# Interface mutations in a nanobody designed against O67189

The target is the protein with UniProt accession O67189.

Target sequence: METTIFQFQKTFFTKPPKERVFVLHGEEQYLIRTFLSKLKEKYGENYTVLWGDEISEEEFYTALSETSIFGGSKEKAVVIYNFGDFLKKLGRKKKEKERLIKVLRNVKSNYVFIVYDAKLQKQELSSEPLKSVASFGGIVVANRLSKERIKQLVLKKFKEKGINVENDALEYLLQLTGYNLMELKLEVEKLIDYASEKKILTLDEVKRVAFSVSENVNVFEFVDLLLLKDYEKALKVLDSLISFGIHPLQIMKILSSYALKLYTLKRLEEKGEDLNKAMESVGIKNNFLKMKFKSYLKANSKEDLKNLILSLQRIDAFSKLYFQDTVQLLRDFLTSRLEREVVKNTSHGG

Starting nanobody, numbered sequentially along the chain: QLQLVETGGGLVKPGGSLRLSCVVSGFTFSSYEMAWVRQAPGKELEWVSEITRSGEYTYYADSVKGRFTISTDNAKNTLYLQMSSLKPEDTAVYYCARDTFWDSTPYDYWGQGTQVTVSS

The predicted pose of the binder on its target:
């Protein structure tokens, strides 16, 4: 079947269809992410995520056939990201594609959701295996919301919190984010926190507080909290990132990059180098970033940064060698750090 | 036990008026935003109107601004859509829905809908 995400959502959670395999794609990724969040809430520990760039062919087929031993329900929701990368591993071999289609057609006890991070072109939907999935399963599209609807949603959220936003400030925010709802949600929440006492937002304040980083706004918030040792908030942001489908390798890449830059800056300071010049030598030229990196250097010793780098290298290695979930390894790391911070803060009397 | 029941649909001539009602039970009506969503034959679901929890703010799709008015009666747990200057393009099944768009999954509960037909 082919349908829209609102039409699909309308019935799936009350009277689910007989089909078991669905492709989710579209321009409005926020709608896909909120659907998956509700799916995760429904399935709990029977909600499984697979990364097509990380999983072997045998692990993939095993996951599609498994039933939960310890869950309350025998059926699972299996969510597949980066399915295109999995298809590249199979190559152009007709026999391997036919096996994949046969396995997908014969899913009986689970629901399978193949998630794309963009709207698929007509060519892609007409190609195997997606052509076959359209026949025995379903194609679900999340179409773009209108700019007027997005503007109304943002304005409504500010008004719900009693915050009066100037028209030019609102228009600036919408244009800055490109009407991207995932970015807007985060920026609006920051602006609400900023304006909690004042109840007014001007253009100058929005320009100072809100920003669009071309790709990675949510990941930078996580990295900031971690480097400032706010592990409790960092865990909450990590869980949010994963729920919205941010790839764990993206998180690891940015965190590792920052940790290495900070370690390099510590070494340059030991040599007596000017900090501003050192920052520019590692690619930090923006005054806002320079201020943030100064804060990170103050919060972390050279030994802290060395241990962070080694921990990240171990997480990467363990995920590859022992087939452990990169997200769980990162979560375990943060939980361990949080426990150490609780002990440290208690010894200071609060 | 959670129910949303739409009534008030029917056949009307172009330029006519209808009032849709949605009676709600099974949750605290004033704790949630409510919306009207319609589906014309062979078309996608189209958002029509929304009202805030307080009833203080109302929002409309451009296609219906100035012609439709959303309102609530909290004492009766009832959502209304007053439609005027109806056009053939307004022919659709009209649903009321509970809107948790910003904080959760949008439109987590729906009514069964009421048919509105605008024809000469």

All structures and effects on binding are computational predictions, not measurements.

## 1. D99→Y + Y107→W

The starting nanobody serves as the first reference. In its CDR3, D99 forms a salt bridge with target R149, while Y107 rests against target F6 and hydrogen-bonds to R149 and Q9.

The binder with both mutations is predicted to underperform the reference and is set aside. It has no reliable modelled pose. Lost charge pairing and added bulk are both plausible causes, but they cannot be separated.

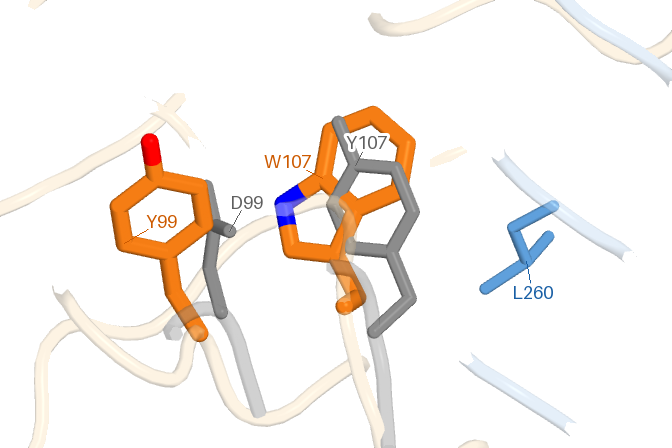
D99→Y + Y107→W near target L260, with the old binder overlaid on the new pose, old side chains in gray, new ones in orange and target residues in blue. Each close-up shows one of several predicted models, with close polar atoms joined by dashes; the text follows the consensus of the predictions, so the two can differ.

## 2. F101→M + D103→Y

In CDR3, F101 sits in a hydrophobic patch of target Y30, L31, L145, L153 and L181, and D103 pairs with target K157.

Predicted affinity falls relative to the reference, which is retained. The variant cannot be placed with confidence. Methionine may fill the patch less well than a rigid ring, and tyrosine lacks the charge for a salt bridge, so either could contribute.

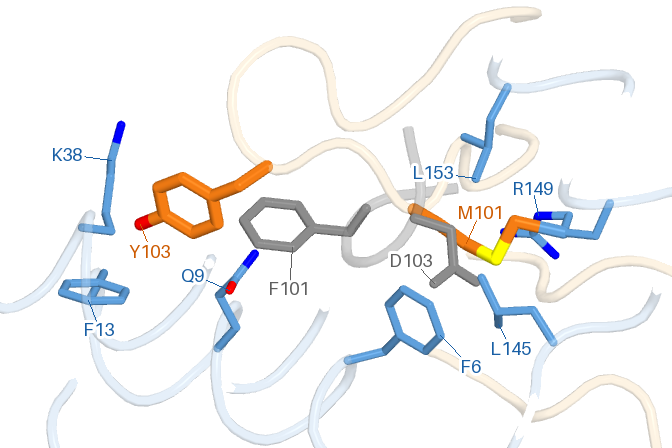
F101→M + D103→Y, with the old binder overlaid on the new pose, among target residues including F6, L145, R149 and L153.

## 3. Y57→Q

Y57, in CDR2, lies against target K159.

With this mutation, computed binding is down, and the reference keeps its tyrosine. The new pose is too uncertain to assign contacts. A flat ring probably supports the lysine's hydrocarbon stem better than a flexible, polar glutamine does.

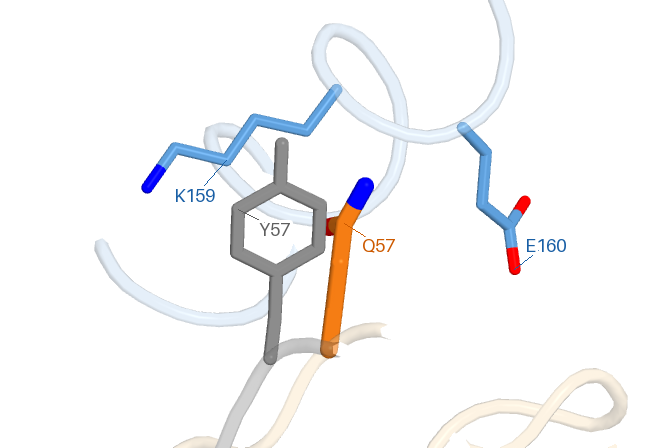
Y57→Q beside target K159 and E160.

## 4. D103→E + Y107→F

Binder D103 forms the CDR3 salt bridge to target K157. Binder Y107 contacts target F6 and hydrogen-bonds to R149 and Q9.

The modelled affinity improves, and this candidate becomes the reference. F107 keeps the F6 contact and the backbone bond to Q9 but has no hydroxyl for R149, while E103 only grazes K157. In CDR2, T52 and R53 gain contacts with target E160, although binder T105 and P106 lose hydrogen bonds. The bond to R149 appears dispensable, but neither mutation can be credited alone.

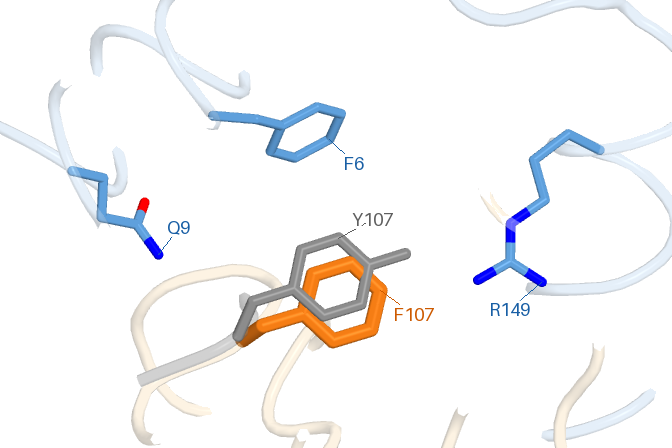
Y107→F with target F6, Q9 and R149.

## 5. S104→H

S104, in CDR3, makes only marginal contact with target T34.

The variant is expected to perform worse than the reference and is dropped. Histidine brushes target Y30, T34 and E41 without a firm interaction, and the recently gained CDR2 contacts with target E160 disappear. A larger side chain here may displace the loop while offering little in return.

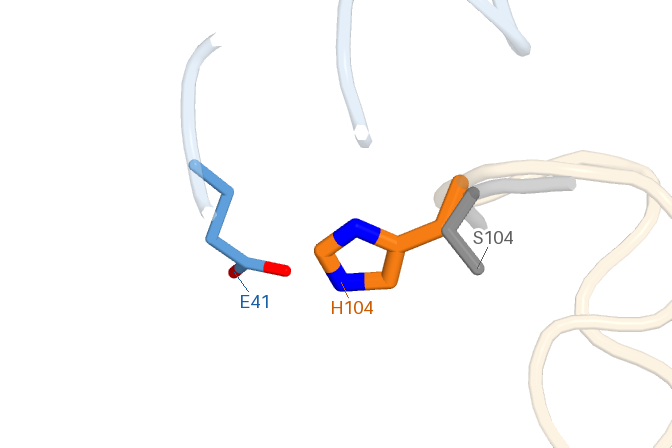
S104→H near target E41.

## 6. W102→F

W102, in CDR3, nestles among the target's helical residues L153, V154, K157 and K185 and donates a hydrogen bond to the L153 backbone.

The predicted effect is a reduction in binding, so tryptophan stays. Phenylalanine reaches the same residues, plus target L181, but cannot make the bond to L153. This suggests that the site rewards the indole's NH group or its larger surface.

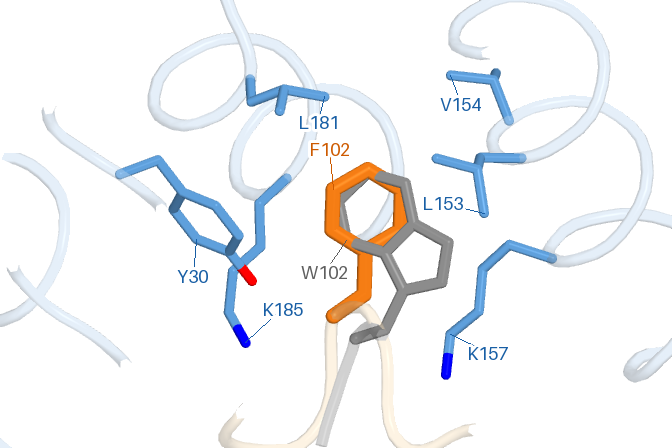
W102→F among target Y30, L153, V154, K157, L181 and K185.

## 7. S54→K

S54, in CDR2, is only just within reach of target E160.

The binder with S54→K roughly matches the reference in predicted binding and is not adopted. Lysine finds no lasting target contact despite the nearby acid. It probably points into solvent, where its charge adds little.

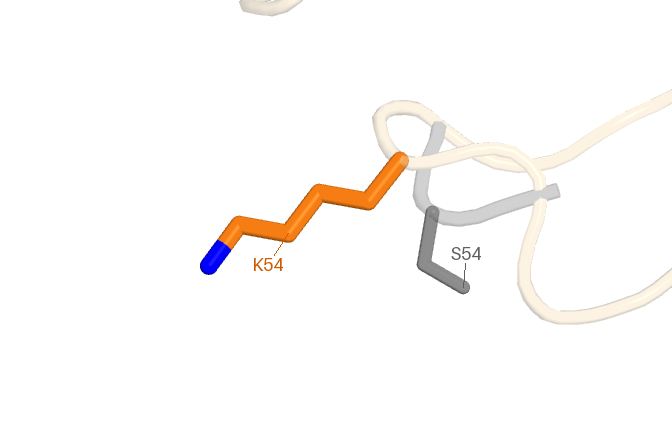
S54→K, with no target residue close enough to be drawn.

## 8. D99→E

In the current reference, D99 of CDR3 forms its salt bridge with target K156.

Computed affinity falls sharply, and the reference is unchanged. No dependable pose emerges. Because the charge is preserved, the extra methylene is the likely problem, perhaps misplacing the carboxylate or crowding the loop. A need for a short acid would also fit candidate 1.

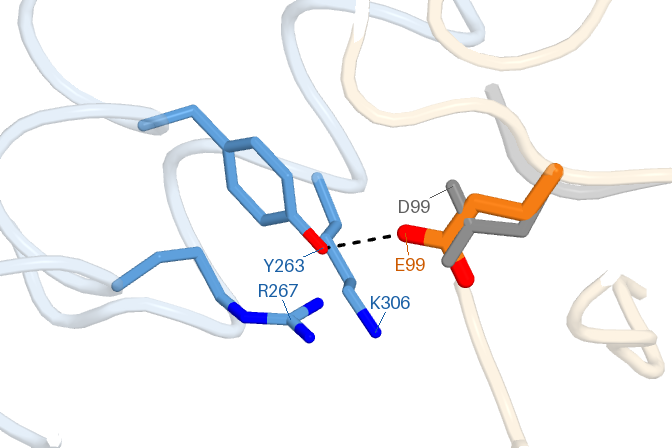
D99→E, with the old binder overlaid on the new pose, near target Y263, R267 and K306.

## 9. S104→G

Binder S104 lightly touches target T34 from within CDR3.

With glycine here, predicted binding is up, making this candidate the reference. G104 itself still only skims T34, but binder T105 regains a hydrogen bond to the T34 backbone, and binder P106 regains a backbone bond to target Q9. Glycine may let the loop settle more comfortably, consistent with the poorer result for bulky histidine.

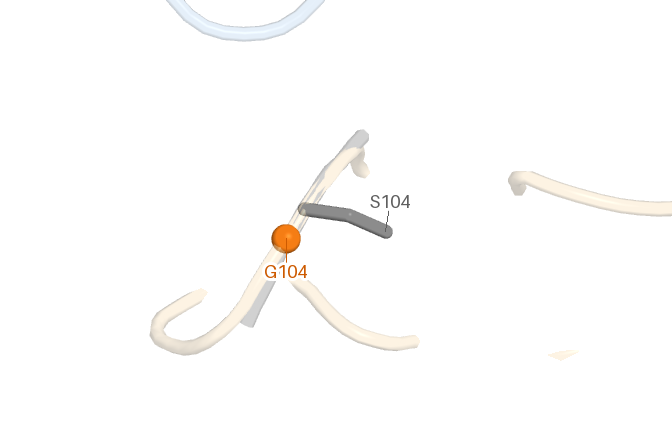
S104→G, with no target residue near enough to show.

## 10. P106→V

P106, in CDR3, sits against target F6 and T34 and makes a backbone hydrogen bond to Q9.

The modelled affinity declines steeply, so proline is kept. The variant's placement is unreliable. Valine is also hydrophobic, which suggests that proline contributes through its ring shape or its restraint on the backbone.

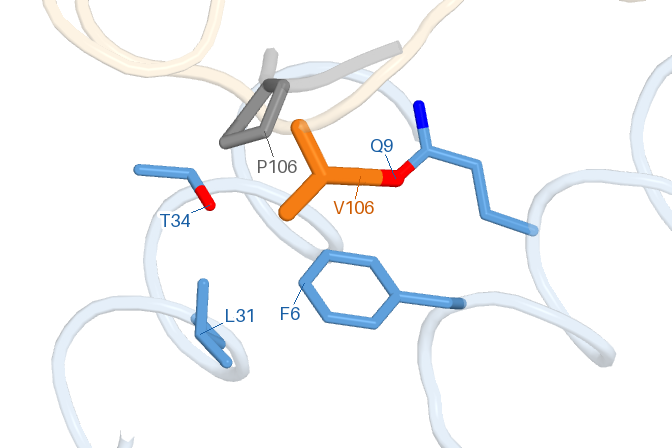
P106→V with target F6, Q9, L31 and T34.

## 11. E50→S

E50, in CDR2, forms salt bridges with target R149 and K156 and also lies along the K156 side chain.

The variant is predicted to perform far worse than the reference and is discarded. Serine scarcely reaches either residue, and a salt bridge that binder E103 makes with target K157 in the reference is also lost. The two basic residues probably need a negative partner here.

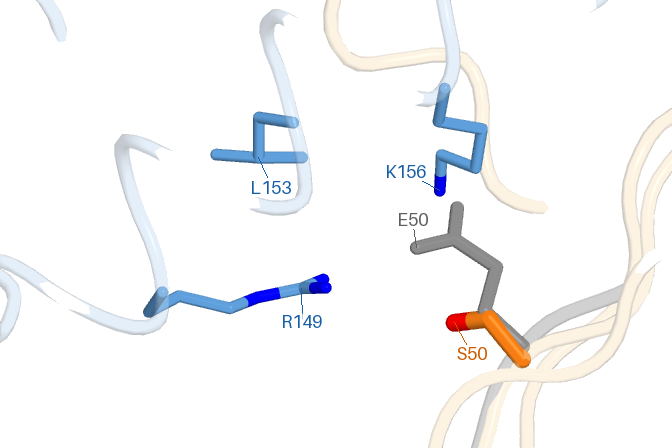
E50→S facing target R149, L153 and K156.

## 12. E50→D

The same CDR2 glutamate, which bridges target R149 and K156, is now shortened by one methylene.

The computed effect on binding is a large improvement, and this candidate becomes the reference. D50 keeps both salt bridges, while E33 in CDR1 shifts its packing from target K156 to E160. The contacts do not explain the size of the gain. Given the serine result, the charge seems necessary, and a shorter acid may deliver it with less strain.

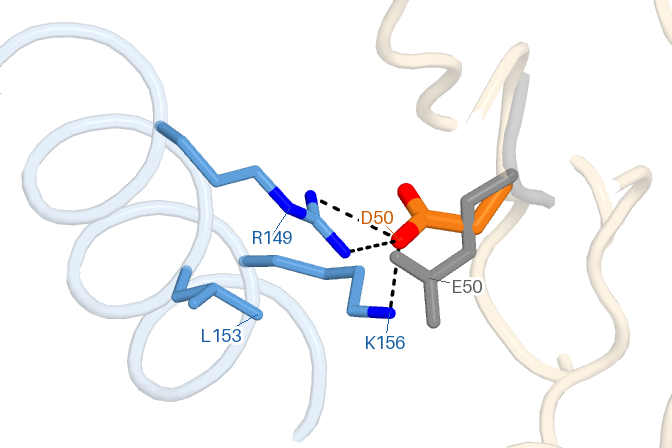
E50→D facing target R149, L153 and K156.

## 13. T105→Y + F107→Y

In CDR3, T105 rests on target T34 and K38, while F107 contacts target F6 and makes a backbone bond to Q9.

The double mutant is expected to underperform the reference by a wide margin and is not carried forward. Y105 keeps K38 and hydrogen-bonds to target E41 but leaves T34, and Y107 loses the Q9 bond. Binder F101 also loses contact with target L31 and L145. Added bulk may shift CDR3 on the hydrophobic patch, though neither mutation is tested alone.

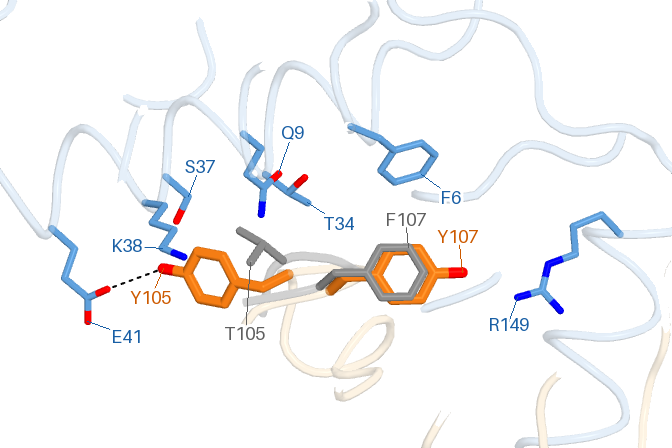
T105→Y + F107→Y among target residues including F6, Q9, T34, K38 and E41.

## 14. E33→Y + W102→D

E33, in CDR1, pairs with target K156 while lying close to the like-charged E160. W102, in CDR3, fills the site lined by target L153, V154, K157, L181 and K185.

Predicted affinity falls far below that of the reference, which stands. The model gives no trustworthy pose. Placing a small acid against largely nonpolar surface is probably costly, as may be losing the K156 salt bridge, but their shares are unknown.

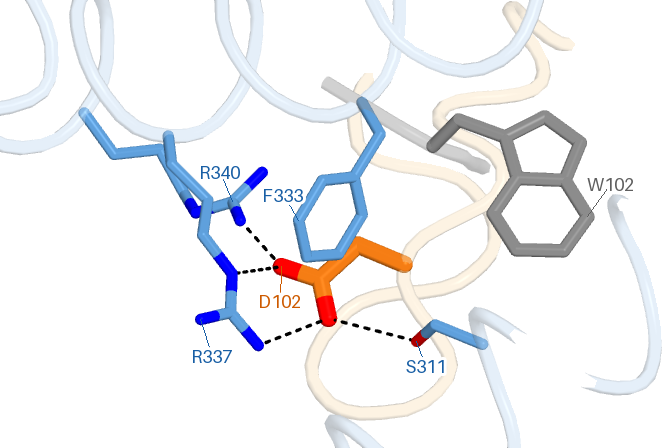
W102→D, with the old binder overlaid on the new pose, near target S311, F333, R337 and R340.

## Final design and target preferences

The best design is candidate 12, which carries E50→D + D103→E + S104→G + Y107→F. Its interface is modelled with confidence, and its predicted binding is far better than that of the starting nanobody.

Final sequence: QLQLVETGGGLVKPGGSLRLSCVVSGFTFSSYEMAWVRQAPGKELEWVSDITRSGEYTYYADSVKGRFTISTDNAKNTLYLQMSSLKPEDTAVYYCARDTFWEGTPFDYWGQGTQVTVSS

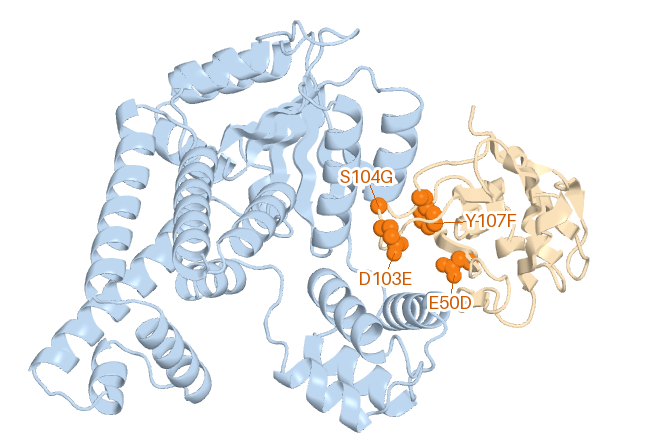
The whole final complex, with the target in pale blue, the binder in pale orange and side chains that differ from the start as orange spheres.

The predictions favor acids facing the target's basic helix. Aspartate is preferred at binder position 50, opposite target R149 and K156, and at position 99, opposite K156. Length matters as well as charge, since glutamate ranks far lower at both. Binder E33 and E103 add salt bridges to target K156 and K157, although their individual value is untested.

The predictions also favor rings against the target's nonpolar surfaces. Single mutations support binder W102 beside target L153 and V154, Y57 on target K159, and P106 on target F6 and T34. Binder F101 in the leucine-rich patch and F107 on target F6 are supported only by paired mutations. Glycine suits binder position 104, whereas lysine at 54 brings no predicted benefit.

The changes to avoid, by these predictions, are neutralizing or lengthening the binder's short acids, shrinking W102, replacing Y57 with a flexible polar residue, giving up P106, and adding bulk at position 104 or possibly 105.